Designing a minibinder against a head-tail adaptor protein

The starting design was a 70-residue minibinder with two helices lying against its target, the head-tail adaptor protein from Caulobacterales. All structures here were computed, and every effect on binding reflects a prediction model's judgment of the interface, not a measurement.

Target sequence: MAWKPPGRSELRERVRFEVRRKGERVGGVIKEEWVTFCPDRRVRLLPQRGGESVIADRAAGVSVWILDVPADSVVRQITAAMRVVDARDEARTWDIKSPPLDLAGDDRWRTLTLEMGGSDG

Starting binder sequence: SDDDRAFYQLLLRNAEITMRNHAAEFEENYGPPRPDDDPEEYRREKEDAEQILRTLERTRRRVQRRIRAA

The binder's first helix made most of the contacts. Its D4 formed a salt bridge with target R21, and F7, L10 and L11 covered a patch made of target V19, R21, V35 and F37. Farther along, binder N14 hydrogen-bonded to the backbone of target F37 and, with binder I17, leaned on target V74, while binder T18 met target P39 and R41. On the second helix, I52 rested against target R14, L56 against target P39, and R66 paired with target E33.

A script chose the substitutions. Each mutant was compared with the parent sequence, meaning the best design up to that point, and every substitution below refers to the binder.

1. L11->I left predicted binding essentially unchanged. In the first helix, isoleucine lay against target V35 and F37 just as leucine had, and the mutant also showed a backbone hydrogen bond between binder D3 and target R21. The two side chains are nonpolar and equal in size, so the patch seemed to accept either branching pattern. The parent sequence kept leucine.

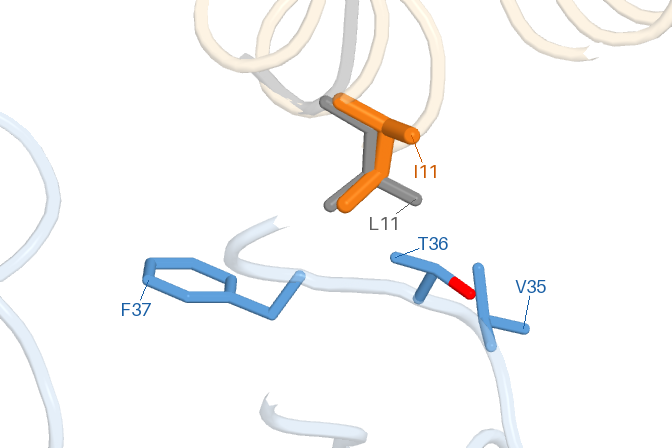
L11->I beside target V35, T36 and F37, with the old side chain in gray, the new one in orange and the target's residues in blue. Here and below, any dashes link polar atoms that lie close in one sampled model; a bond that most other predictions lack is treated as absent in the text.

2. N14->D was predicted to diminish binding sharply. Asparagine had hydrogen-bonded to the backbone of target F37 while touching V74, but with aspartate the model could not place the binder reliably. Aspartate has nearly the same shape, yet lacks the amide's hydrogen bond donor and carries a charge, which is probably costly so close to backbone and a valine. The substitution was dropped.

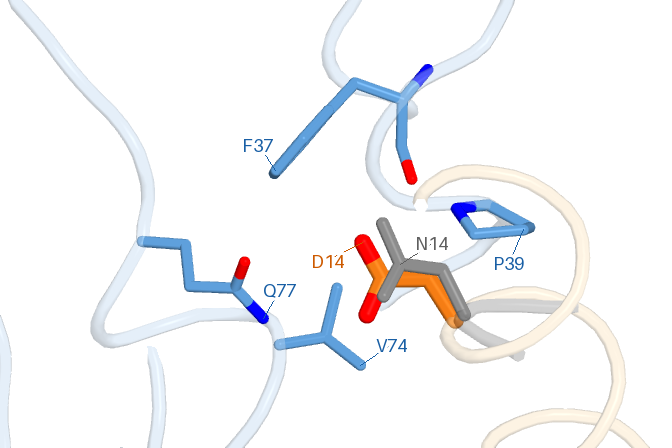
N14->D, with the mutant laid onto the earlier design's pose, near target F37, P39, V74 and Q77.

3. With Y8->M, the design ranked lower and was set aside. This first-helix tyrosine had only grazed target R21 and E33, and methionine kept just a faint contact with R21. The aromatic ring or its hydroxyl may have helped at the rim of the interface, but such light contacts did not clearly explain the loss.

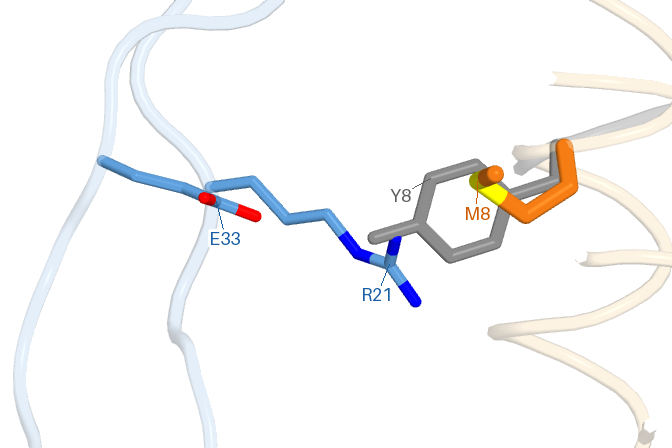
Y8->M shown with target R21 and E33.

4. D48->E was predicted to boost binding. Aspartate, on the second helix, had made no lasting contact with the target, whereas glutamate formed a salt bridge with R88 in a target loop. Binder I52 also gained a contact with target D40. The charge was the same, so the extra methylene group probably supplied the reach needed to meet the arginine. This mutant became the parent sequence.

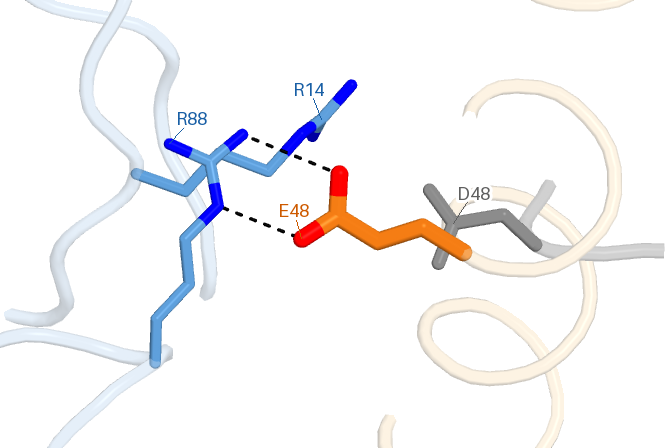
D48->E shown with target R14 and R88.

5. T59->E ranked about level with the parent sequence. Threonine at this second-helix position had no consistent partner on the target, and glutamate merely brushed T36. The longer, charged side chain apparently found little to gain there, and threonine stayed.

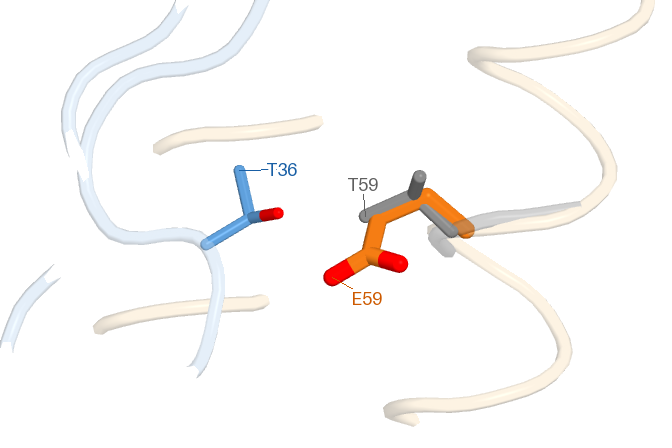
T59->E shown with target T36.

6. The predicted effect of R34->K was neutral. The position lay in the loop between the binder's helices, and neither side chain engaged the target in a sustained way. Exchanging one positive residue for another away from the interface would be expected to matter little. Arginine was retained.

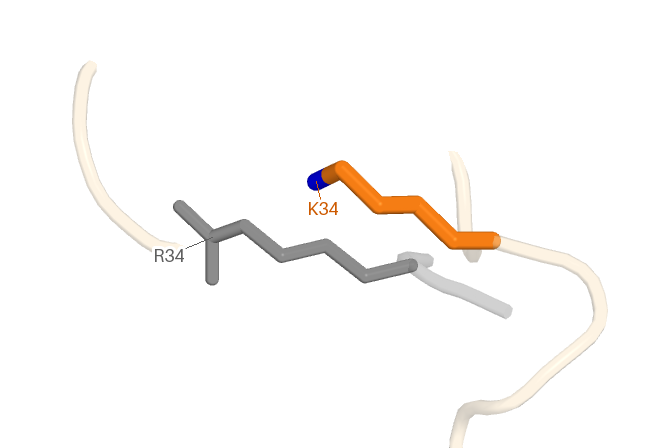
R34->K, with the old binder laid onto the new pose and no target residue close enough to be drawn.

7. T18->N made the design far less likely to bind, by the model. In the first helix, threonine had nestled against target P39 and R41 and hydrogen-bonded to R41, while the asparagine mutant had no dependable docked arrangement. Threonine offers a hydroxyl and a methyl group on one compact branch. Asparagine can also form hydrogen bonds, but its longer, more polar side chain probably could not reproduce that fit. It was not kept.

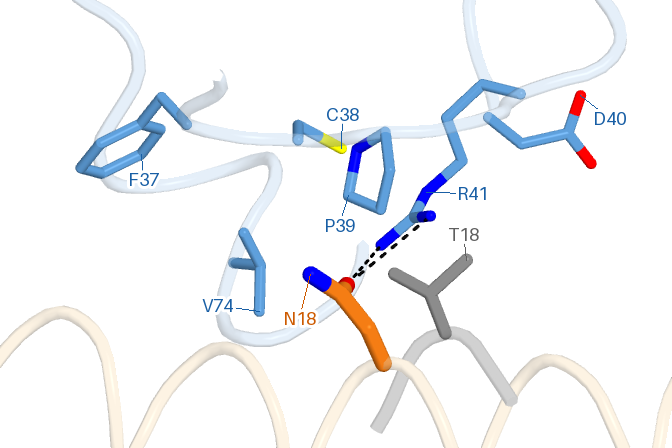
T18->N among target F37, C38, P39, D40, R41 and V74.

8. For A23->R, the predicted effect was positive. Neither alanine nor arginine at this first-helix position held a contact with the target, but the neighboring binder residue, H22, gained a hydrogen bond to target D40. The benefit may therefore have been indirect, perhaps through a small adjustment of the helix, although the contacts did not show how. The parent sequence now carried both D48->E and A23->R.

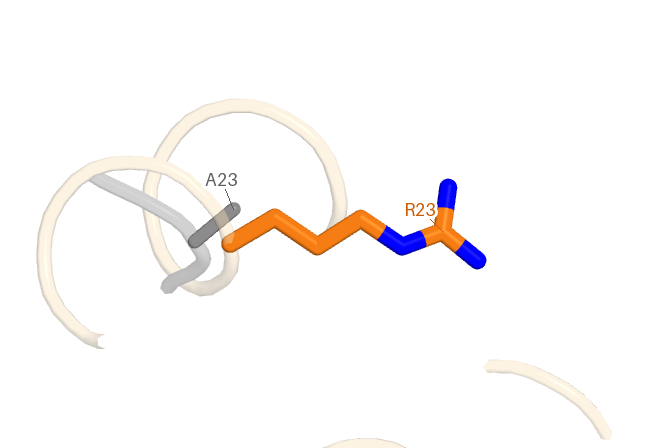
A23->R, with no target residue close enough to be drawn.

9. F7->N ranked far lower and was discarded. The phenylalanine ring, early in the first helix, had covered V19, R21 and V35 on the target's strands. With asparagine, the model no longer settled on a trustworthy complex. A small polar amide presumably could not replace a broad nonpolar face lying over two valines and an arginine side chain.

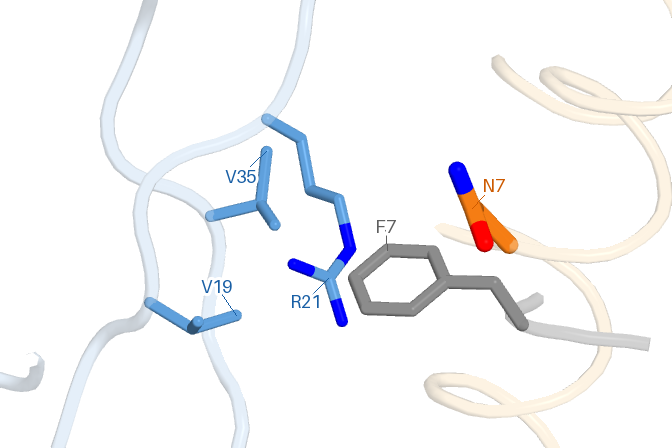
F7->N shown with target V19, R21 and V35.

10. L11->K had a strongly negative predicted effect. Leucine had sat against target V35 and F37, and with lysine the binder's placement became uncertain. Lysine would bring a charged tip into a greasy patch, where it would have to give up contact with water. Since isoleucine had been tolerated, nonpolar character seemed to matter more here than exact shape. Leucine remained.

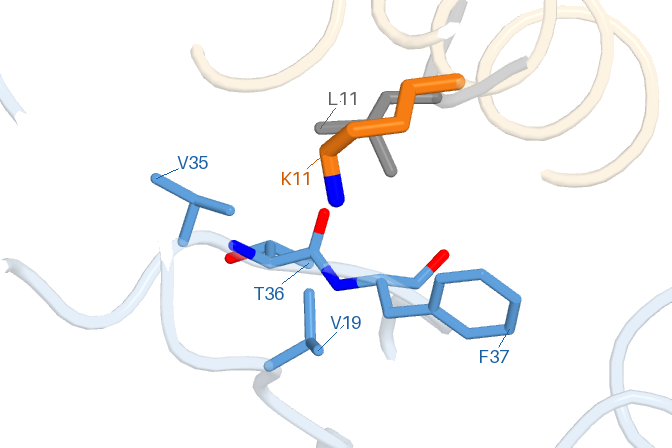
L11->K, with the mutant laid onto the earlier design's pose, near target V19, V35, T36 and F37.

11. By the model, F7->H was much less likely to bind. The contacts of phenylalanine with target V19, R21 and V35 gave way to a complex too uncertain to interpret. Histidine preserves an aromatic ring, but a smaller and more polar one. Together with the asparagine mutant, this suggested that the site needed a large hydrophobic surface, and phenylalanine stayed.

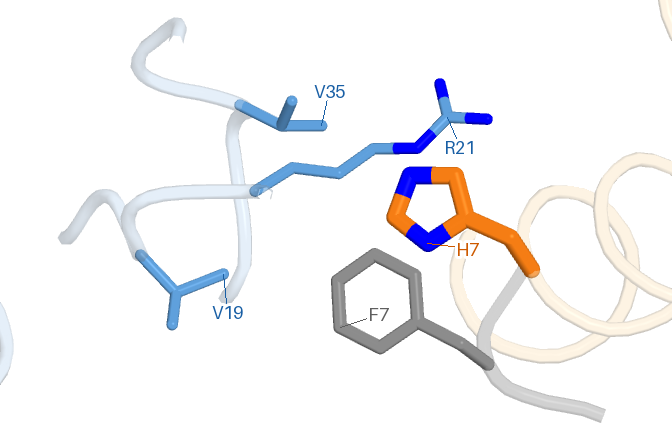
F7->H shown with target V19, R21 and V35.

12. T18->S was predicted to diminish binding greatly. Serine still touched target P39 and hydrogen-bonded to R41, but it lost threonine's close packing against R41, and the bond from binder H22 to target D40 disappeared. Serine differs from threonine only by a methyl group, so the hydrogen bond alone was apparently not enough. As with asparagine, the likely problem was the loss of threonine's snug, branched shape. The parent sequence was unchanged.

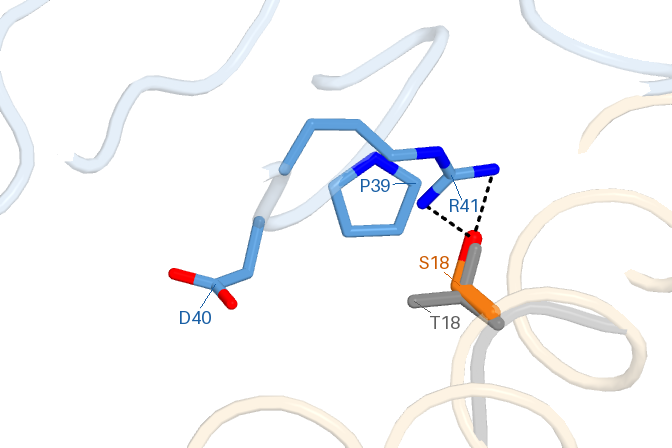
T18->S shown with target P39, D40 and R41.

13. T59->E, tried again in the updated parent sequence, made no appreciable difference to predicted binding. This time both threonine and glutamate skimmed target T36. The position appeared to lie at a permissive edge of the interface, and threonine was again left in place.

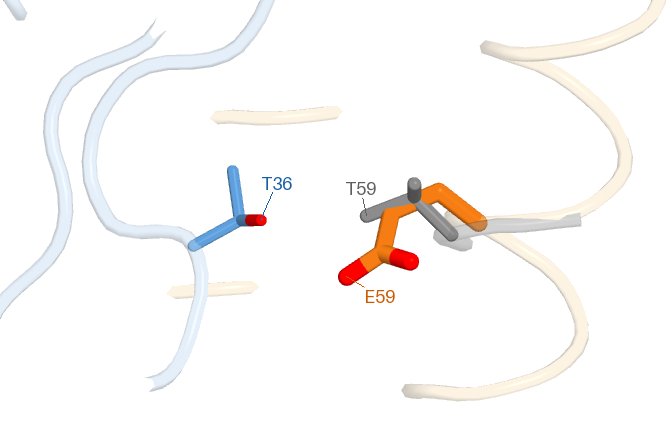
T59->E in the updated parent sequence, shown with target T36.

14. With N14->K, the design ranked far lower and was not carried forward. Asparagine had bonded to the backbone of target F37 and touched V74, whereas lysine left the model without a credible binding arrangement. Lysine can donate hydrogen bonds, but it is long and charged. Both charges had now fared poorly here, suggesting that the site suited a short, neutral amide.

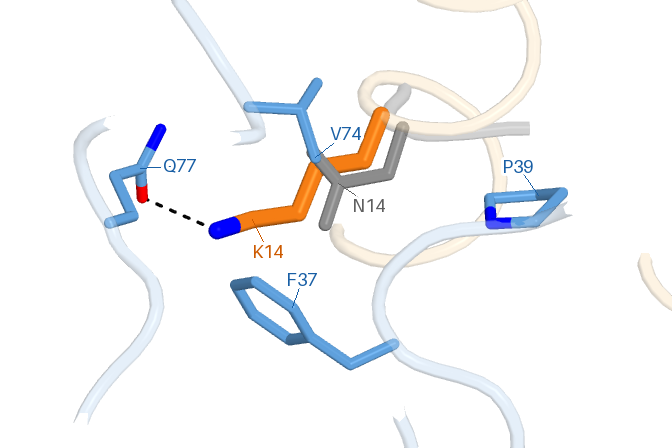
N14->K shown with target F37, P39, V74 and Q77.

15. E48->Q was predicted to diminish binding. The salt bridge to target R88 vanished, glutamine found no stable partner, and binder H22 lost its hydrogen bond to target D40. Glutamine has glutamate's length without its charge, while the original aspartate had the charge without the length. Both properties therefore seemed necessary, and glutamate was kept.

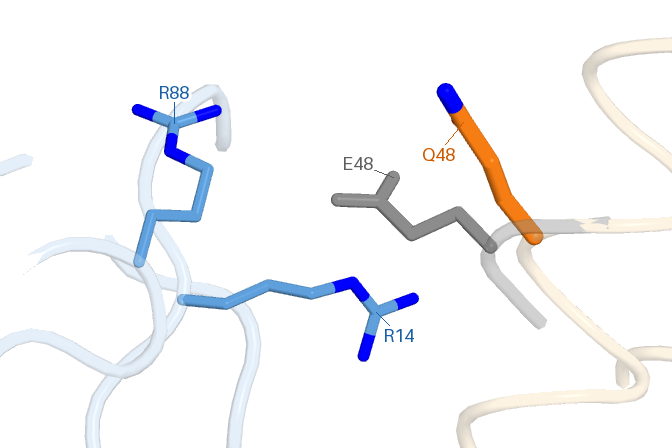
E48->Q shown with target R14 and R88.

16. The predicted effect of I52->H was large and negative. On the second helix, isoleucine had lain against target R14 and D40. Histidine still touched R14 and formed hydrogen bonds to both residues, but the packing against D40 was lost, as was the bond between binder H22 and D40. The new polar contacts apparently did not repay the loss of isoleucine's fit, perhaps because charged surface residues already bond well to water. Isoleucine stayed.

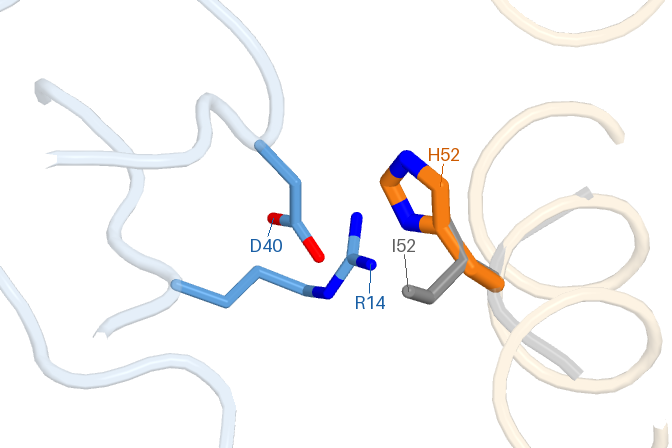
I52->H shown with target R14 and D40.

The best design overall carried D48->E and A23->R. It ranked far higher than the starting design, and its interface was predicted with confidence. It preserved the original contacts and added the salt bridge from binder E48 to target R88, the contact of binder I52 with target D40, and hydrogen bonds from binder H22 to the side chain and backbone of D40.

Final binder sequence: SDDDRAFYQLLLRNAEITMRNHRAEFEENYGPPRPDDDPEEYRREKEEAEQILRTLERTRRRVQRRIRAA

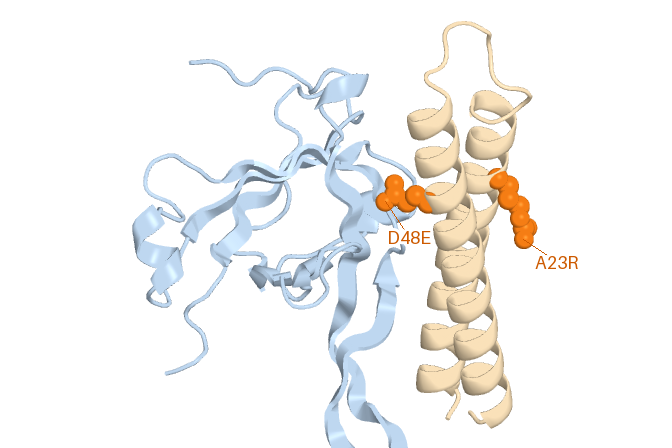
The whole final complex, with the target in pale blue, the binder in pale orange and the side chains that differ from the start as orange spheres.

Against this target, the predictions favored a binder whose first helix covered the nonpolar patch around target V19, V35 and F37, with phenylalanine at binder position 7 and leucine or isoleucine at 11. They also favored two closely fitted polar residues, asparagine at 14 for the backbone of target F37 and threonine at 18 for target P39 and R41. On the second helix, they preferred isoleucine at 52 against target R14 and D40, and glutamate at 48 to reach target R88. Tyrosine was preferred to methionine at 8, and arginine to alanine at 23, possibly because it helped binder H22 meet target D40. Positions 34 and 59 tolerated the substitutions tried, while the contacts of binder D4, L10, I17, L56 and R66 persisted but were never tested.

The changes to avoid, by the model, were polar or charged side chains on the nonpolar patch, either charge at 14, reshaping the threonine at 18, shortening or neutralizing the glutamate at 48, and trading the nonpolar fit at 52 for extra hydrogen bonds.